# Side-chain swaps in a minibinder against a KaiC-like domain-containing protein

The binder covers a patch of helices and loops on its target, a KaiC-like domain-containing protein. This surface mixes hydrophobic side chains with exposed backbone and charged groups.

Target sequence: MYTEINRYMPTGLSTLDPVFGGGVPPGSVILLKGDIGSGKIEFAYTSLIYLSLIMARGSPDKKVIIPADIRYITVTKMREDILREIELSFSPDLLTHIANVQFDDLSDIYFDSSLVPIGWYSDYEDIIERMEKRRKVHDSVLSTLADMLSDIPKESMVTIDSLTELATQHIAAGTWPDLTAFLRGLQRVAKKWNTTFYLILTKGILNQWQETEVADAVDAVIHFRWEESSSAKRQRVLYIEKFRGVMIHLEDREMVKFAVRITPGRGFEVSNIRVII

Starting binder sequence: GAEARRIRERSLADMANLSQILAEKSRSGENRRRYRRLARLFQRTFRHPDAGFARRIRAELLRFLADPRAEHPPGLRVLIGYIRDVIAELEASQ

Here is the predicted structure of the unmutated complex.
């Protein structure tokens, strides 16, 4: 009875989940924002891999929401390239249940609204069909994404890689309000579906107002940054900027900034649970 | 305006690309040369939009379709549909 009130979706990162009390509140929309190469992709890969193990093995903890589905949705990246990166980065024993993760590639719809030559992303057999369809039906990445998300089971985990391409496309088209409306709609339905969303955003591409508007539309903002360590070497840092309903507890315990370690074979880990001035 | 222009430019780029692919797949040298010519005409129309020129390309495509000795892959009818759309947009934007 009371365990359902305090249920959570694990991030899957065993070094970070205890900081949240086991995982994130159900229905959280979480922005993973950071510099190029700062660890946001490695976080996302590590999360889906360990959640695939939880999905297959279950959990003795009744508070844990076992994801009904695990989806990794790409806007410009090919499914095969993502899978190859994961296979090169993680020990095979961690990938025994990677088949439980669904990888969805929206790149053909994304490139259909660009001047990228159709032959670069379509085989000949597909070009005829795609050109005929495009004359009659105008699909958008956002509308296709919304339809896809509506069909995913409740209590799922979904990663969108990445919001960056969608945002720049909408800026160029002068349709920024459509993107922000989508994000606010997503935040509402995530609660209805008890589905956890991770949205990846590369820092420094959007202007300050646009980044603030995106951050305001989500429940949590996790920053991934490069910082100079006390030994004058660059290291990766994870910083929790915003987390609705959780942040007061994190700040009270000074648990908002962590050193990051990306370990061959094991992936993304936080190494310390302390704020360092 | 700007949206219609963007759609026209994308259409012409795709038509040129499809024409090059059709040339590569053509079994005869004559058909290959015709598709390569079409690719160049679509590229020219992209750079220098002109409804009169586009109507001449449509006429060439229809003669190609009407030629019983020519290959008639499905892509030829796709090009005809697209050039009609380009002409309509160009005539509306005058």
């Amino acid at each position: 009875m009371y365990t359902e009130i305090n249920r959570y979706m694990p991030t899957g990162l065993s070094t970070l989940d205890p900081v949240f009390g086991g995982g994130v509140p159900p229905g959280s929309v979480i922005l993973l924002k950071g510099d190029i190469g700062s660890g946001k992709i490695e976080f996302a890969y590590t999360s889906l891999i360990y959640l695939s193990l939880i999905m297959a093995r279950g959990s003795p903890d009744k508070k844990v929401i076992i994801p009904a589905d695990i989806r990794y949705i790409t806007v410009t990246k090919m499914r095969e390239d993502i899978l190859r990166e994961i296979e090169l980065s993680f020990s095979p024993d961690l990938l025994t249940h990677i088949a439980n993760v669904q990888f969805d590639d929206l790149s053909d719809i994304y490139f259909d609204s660009s001047l990228v030559p159709i032959g670069w992303y379509s085989d000949y057999e597909d070009i005829i069909e795609r050109m005929e369809k495009r004359r009659k039906v105008h699909d958008s990445v956002l509308s296709t994404l919304a339809d896809m998300l509506s069909d995913i089971p409740k209590e799922s985990m979904v990663t969108i890689d990445s919001l960056t391409e969608l945002a720049t496309q909408h800026i160029a088209a002068g349709t920024w309000p459509d993107l922000t409306a989508f994000l606010r709609g997503l935040q509402r339905v995530a609660k209805k579906w008890n589905t956890t969303f991770y949205l990846i955003l590369t820092k420094g591409i959007l202007n300050q107002w646009q980044e603030t508007e995106v951050a305001d539309a989500v429940d949590a903002v996790i920053h991934f940054r490069w910082e100079e360590s006390s030994s004058a070497k660059r290291q990766r840092v994870l910083y929790i900027e915003k987390f609705r309903g959780v942040m007061i507890h994190l700040e009270d315990r000074e648990m908002v900034k962590f050193a990051v370690r990306i370990t061959p074979g094991r992936g993304f880990e936080v190494s310390n649970i302390r704020v360092i001035i | 305006g700007a949206e219609a222009r963007r759609i026209r430019e994308r259409s012409l780029a795709d038509m040129a690309n499809l024409s090059q692919i059709l040339a590569e797949k053509s079994r005869s040298g004559e058909n290959r040369r015709r598709y390569r010519r079409l690719a160049r005409l679509f590229q020219r129309t992209f750079r220098h939009p002109d409804a009169g020129f586009a109507r001449r390309i449509r006429a060439e495509l229809l003669r190609f379709l009407a030629d019983p000795r020519a290959e008639h892959p499905p892509g030829l009818r796709v090009l005809i549909g697209y050039i009609r759309d380009v002409i309509a947009e160009l005539e509306a934007s005058q």

All structures and binding effects described here come from computer prediction, not laboratory testing.

The 94-residue binder meets the target with helices 1 and 4. Residues numbered above 100 belong to the target. Each design is compared with the template, the best design so far, from which it is made.

## Val78Ile

If Val78Ile is made, would you expect a stronger or weaker binder?

Result: Neither; predicted binding is comparable. On helix 4, either side chain rests against target Ile128, Met131 and Glu132. The extra methyl group finds no new partner, and binder Leu18 loses contact with Ile128. The template keeps valine.

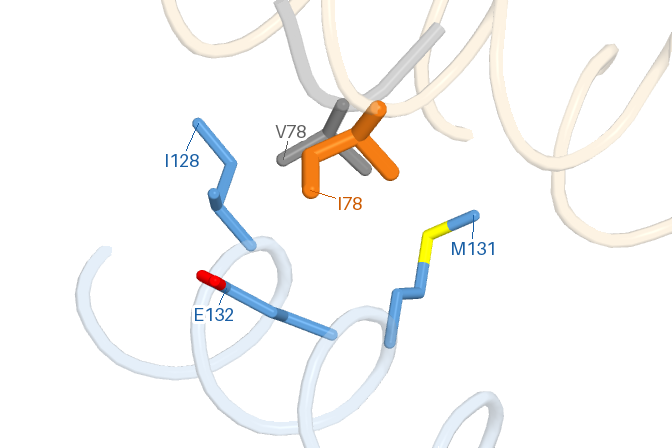
Val78Ile is shown with the old side chain in gray, the new in orange, and target Ile128, Met131 and Glu132 in blue. The close-ups each come from a single predicted structure, whose polar contacts are dashed; the text counts only contacts that most of the models share.

## Arg10Ala

Is there any binding benefit from Arg10Ala?

Result: None; it is a predicted liability. Arg10, on helix 1, forms a salt bridge with target Asp112 and hydrogen bonds to Tyr121 and the backbone of Phe111 and Ser114. Alanine's methyl group can do none of this, which may explain why the variant cannot be placed reliably. Arg10 stays.

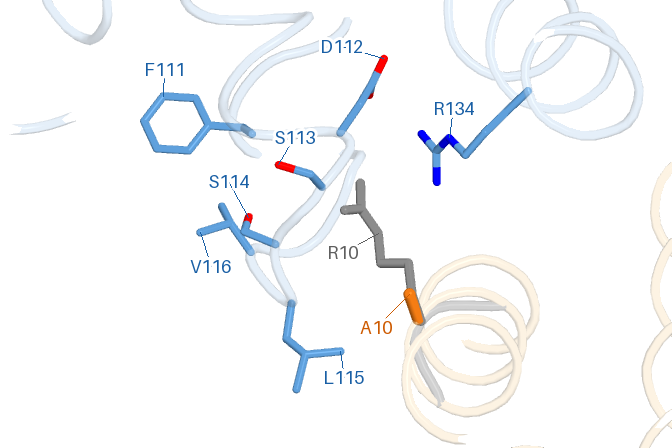
Arg10Ala is overlaid on the template's pose, beside target Phe111 through Val116 and Arg134.

## Lys25Leu

Would Lys25Leu bind more weakly than the template, or more strongly?

Result: More weakly, the prediction says. Lys25, on helix 1, lies against target Tyr124. Leucine is shorter and uncharged, and with it the binder's placement becomes uncertain. The swap is dropped.

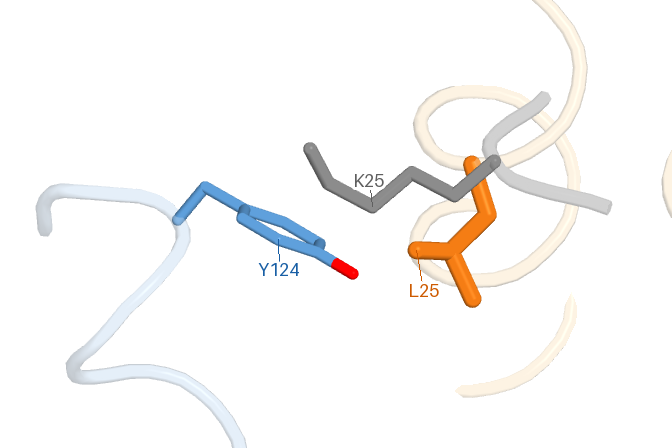
Lys25Leu is shown beside target Tyr124.

## Lys25Ile

Should Lys25Ile go into an affinity-maturation round?

Result: No; it seems to undermine modelled binding. Again no dependable pose emerges. Target Tyr124 may prefer a long, positively charged neighbor to a branched hydrocarbon, since aromatic rings can attract cations. Lys25 remains.

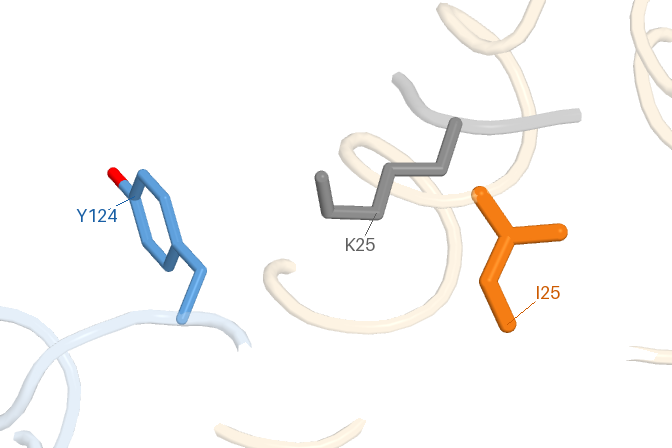
Lys25Ile is shown beside target Tyr124.

## Arg6Ser, Gly81Trp and Tyr82Ile

Do Arg6Ser, Gly81Trp and Tyr82Ile together make a stronger or weaker binder?

Result: Neither; computed binding is much as before. Ser6 loses arginine's glancing contact with target Ser113. On helix 4, Trp81 only grazes Arg135, to which glycine's backbone hydrogen-bonds. Ile82 still touches Arg135 but lacks tyrosine's packing and hydrogen bond with Met131. New contacts elsewhere, including binder Ile7 against Arg135, may compensate. None of the swaps is kept.

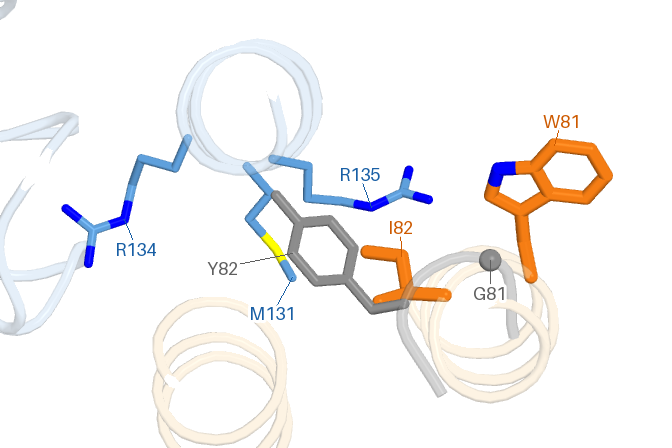
Tyr82Ile and Gly81Trp appear with target Met131, Arg134 and Arg135.

## Leu18Phe

Does Leu18Phe bring any binding benefit?

Result: No benefit and no harm are predicted. The ring keeps this helix 1 position against target Ile128 and Met131 and also reaches Ile127. Binder Arg10 meanwhile trades its hydrogen bonds for one to His138, possibly offsetting the added packing. Leu18 stays.

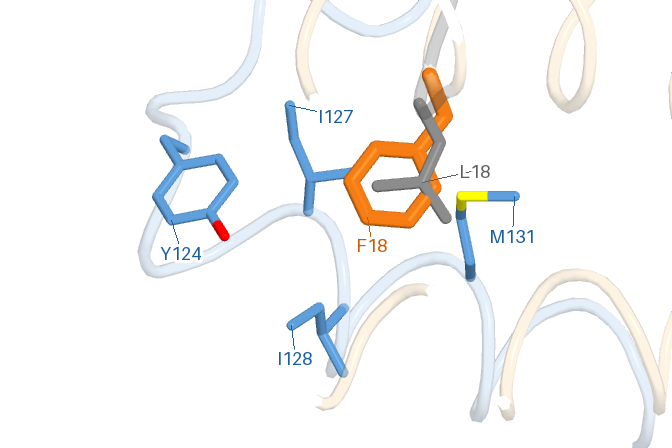
Leu18Phe appears with target Tyr124, Ile127, Ile128 and Met131.

## Ala13Val

Would the Ala13Val design be a weaker or stronger binder than the template?

Result: Far stronger, by prediction. Ala13, on helix 1, has no consistent contact with the target, whereas valine reaches Leu115 and Pro117 in its loop. The larger side chain probably fills a hydrophobic gap. Binder Asp14 also gains a hydrogen bond to the backbone of Ile118, though Asn17 no longer touches that residue. This design becomes the template.

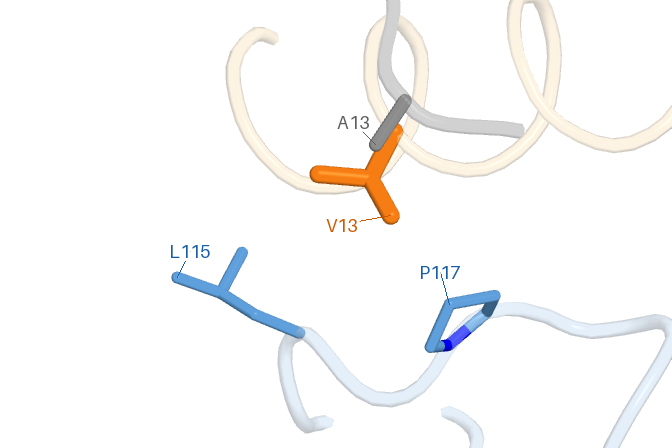
Ala13Val appears with target Leu115 and Pro117.

## Glu9Trp

Should Glu9Trp be carried into affinity maturation?

Result: No; it is expected to weaken binding. Glu9, on helix 1, only brushes target Leu115, and tryptophan finds no lasting contact. Binder Val13 loses Leu115, while Asn17 loses Pro117 and its hydrogen bond to Gly119, suggesting that the bulky ring disturbs the neighboring fit. Glu9 remains.

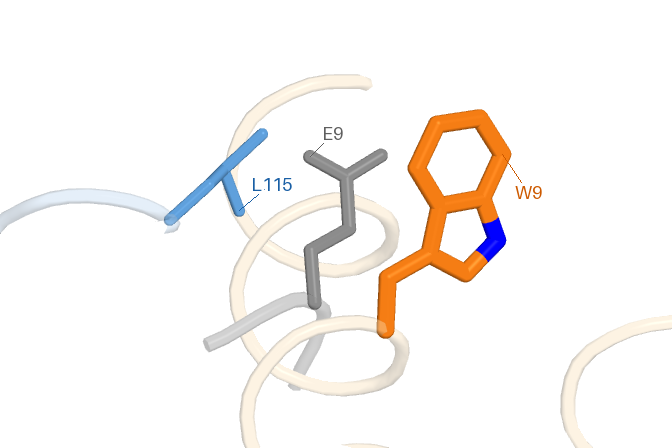
Glu9Trp is shown near target Leu115.

## Tyr82Phe

With Tyr82Phe, would you call the binder stronger or weaker?

Result: Weaker, as modelled. Phenylalanine preserves the packing against target Met131 and Arg135, but lacks the hydroxyl that bonds to Met131's backbone. That bond probably matters here, although the earlier design containing Ile82 tolerates its loss amid other changes. The template keeps tyrosine.

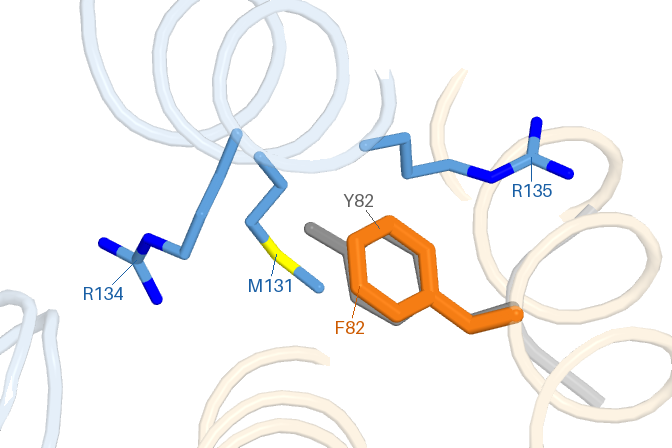
Tyr82Phe appears with target Met131, Arg134 and Arg135.

## Glu9Pro, Arg10Gln and Val13Ala

Is anything gained from Glu9Pro, Arg10Gln and Val13Ala together?

Result: Nothing; they are a severe predicted liability, and the binder's position is unresolved. Proline may distort helix 1, glutamine removes the positive charge beside target Asp112, and alanine gives up valine's reach toward Leu115 and Pro117. Their shares of the damage cannot be separated, and all are dropped.

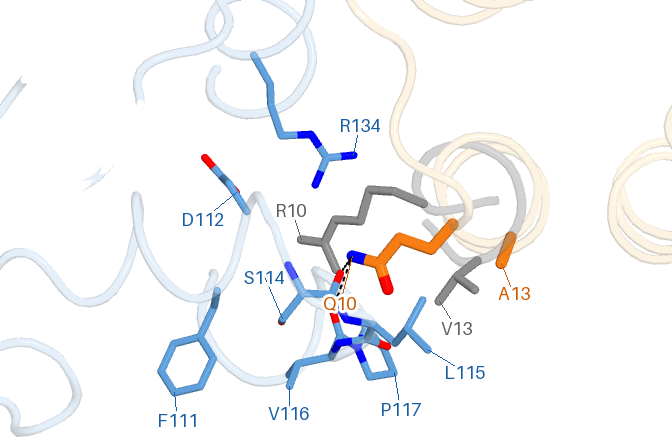
Arg10Gln and Val13Ala appear with target residues including Asp112, Leu115 and Pro117.

## Tyr82Met

Would Tyr82Met weaken or strengthen the template's binding?

Result: Much weaker binding is predicted. Methionine still lies against target Met131 and Arg135, but offers neither a ring nor a hydrogen bond donor. Binder Arg10 also loses packing with Asp112, Val78 loses Met131, and Asp14 loses its bond to Ile118. These wider losses may explain why it fares worse than phenylalanine. Tyr82 stays.

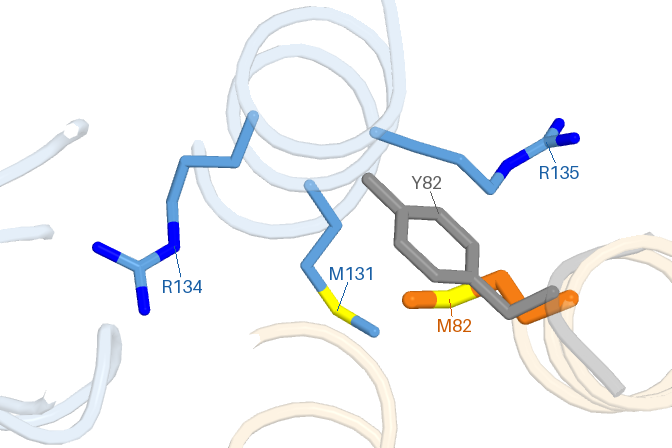
Tyr82Met appears with target Met131, Arg134 and Arg135.

## Arg84Glu

Does Arg84Glu belong in an affinity-maturation round?

Result: Yes; it seems to boost predicted binding. Arg84, on helix 4, makes no sustained target contact, and glutamate only just reaches Arg135. Binder Arg10 loses its packing against Asp112, so contacts explain little. Plausibly, a negative charge suits the neighborhood of Arg135 better than a positive one. Glu84 joins Val13 in the template.

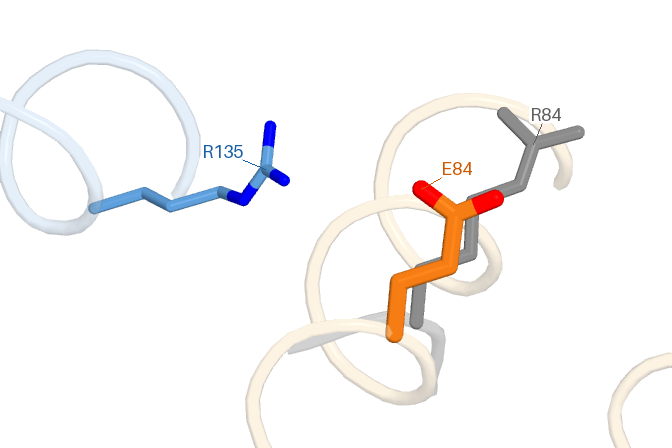
Arg84Glu is shown near target Arg135.

## Lys25Leu with Val13 and Glu84 in place

If Lys25Leu is made on this template, is the binder stronger or weaker?

Result: Weaker again in the prediction. This time the binder can be placed, and leucine fails to maintain lysine's contact with target Tyr124, consistent with a need for length or charge. Binder Arg10 regains its packing against Asp112, but the swap is not kept.

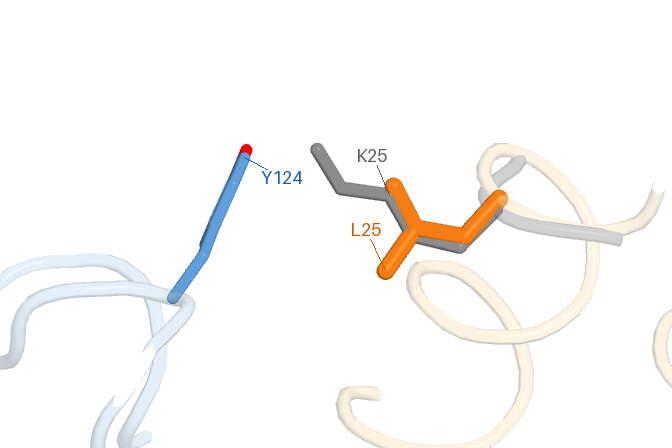
Lys25Leu is shown with target Tyr124.

## Glu9Lys, Leu22Ile and Tyr82Ala

Any binding benefit from combining Glu9Lys, Leu22Ile and Tyr82Ala?

Result: None; the computed penalty is large. Lys9, like glutamate, skims target Leu115, and Ile22 adds only a faint touch on Tyr124. Ala82 loses both packing and hydrogen bonding with Met131 and hardly reaches Arg135, while binder Val13 loses Pro117. The single swaps at position 82 make alanine a suspect, but this design does not isolate it. The template is unchanged.

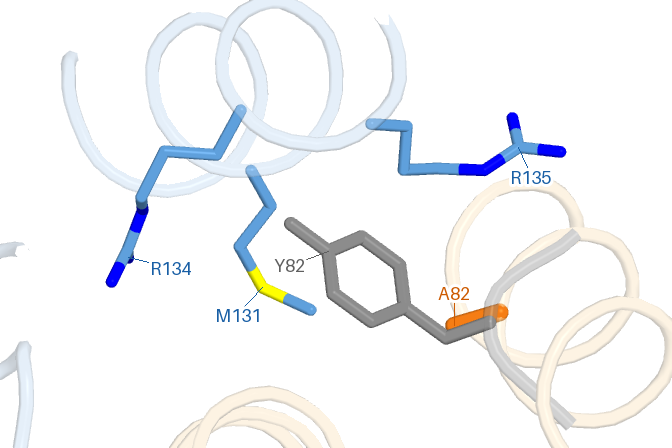
Tyr82Ala appears with target Met131, Arg134 and Arg135.

## Arg10Lys, Lys25Arg and Tyr82His

Would a design with Arg10Lys, Lys25Arg and Tyr82His bind more weakly or more strongly?

Result: More strongly, according to the prediction. In the template, Arg10 hydrogen-bonds to the backbone of target Asp112. Lys10 instead bonds to Tyr121 and the backbone of Phe111, Ser114 and Val116, despite the positive Arg134 nearby. Its compact ammonium group may fit this loop well.

Arg25 preserves the contact with Tyr124, and His82 reproduces tyrosine's packing and hydrogen bond to Met131. Binder Ile7 also meets His138. No single swap can take the credit, and all three enter the template.

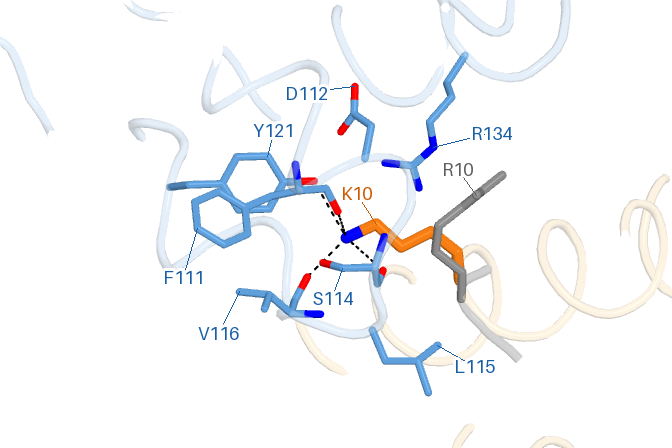
Arg10Lys appears with target residues including Phe111, Ser114, Val116 and Tyr121.

## Val78Leu

Should Val78Leu go into affinity maturation?

Result: Optional; modelled binding seems unaffected. Like valine and isoleucine, leucine contacts target Ile128, Met131 and Glu132. Binder Leu18 again loses Ile128, so extra bulk appears to bring no net gain. Val78 stays.

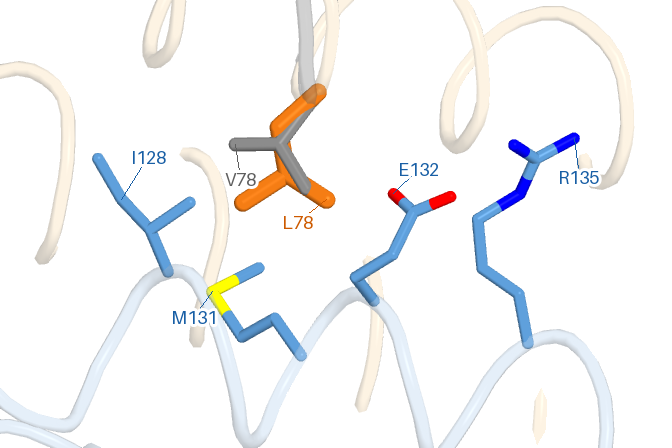
Val78Leu appears with target Ile128, Met131, Glu132 and Arg135.

## Arg10Lys, Ala13Val, Lys25Arg, Tyr82His and Arg84Glu together

The best design overall carries these five swaps. It ranks far above the start in predicted binding, and its interface is modelled with confidence.

Final binder sequence: GAEARRIREKSLVDMANLSQILAERSRSGENRRRYRRLARLFQRTFRHPDAGFARRIRAELLRFLADPRAEHPPGLRVLIGHIEDVIAELEASQ

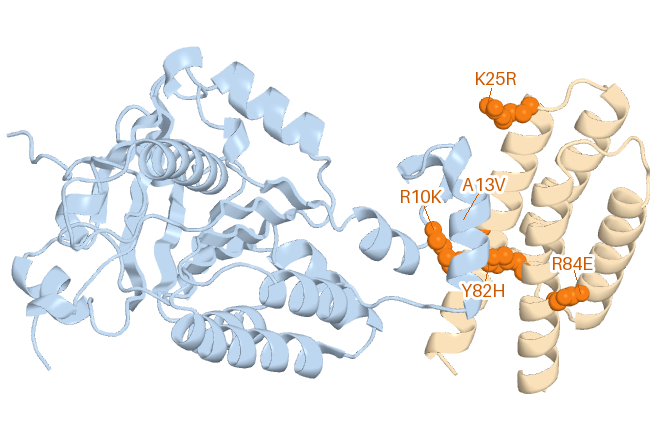
The final complex shows the target in pale blue and the binder in pale orange, with the swapped side chains as orange spheres.

## What this target wants from a binder

On helix 1, the predictions favor a positively charged hydrogen bond donor at position 10, facing the target backbone around Phe111 to Val116. They also favor valine at 13, against Leu115 and Pro117, which gives the largest gain from a single swap. Asp14 pairs with target Arg134, hydrophobic Leu18 covers Ile128 and Met131, and Ile21 meets Tyr124 alongside lysine or arginine at 25.

On helix 4, they favor a ring at position 82 that can hydrogen-bond to the Met131 backbone, either tyrosine or histidine. Acidic side chains at 84 and 85 suit target Arg135, while valine, isoleucine and leucine serve about equally at 78.

The predictions argue against alanine at 10 or 13, tryptophan at 9, branched hydrocarbons at 25, and phenylalanine or methionine at 82. Added bulk or hydrophobicity alone is no dependable route to better predicted binding.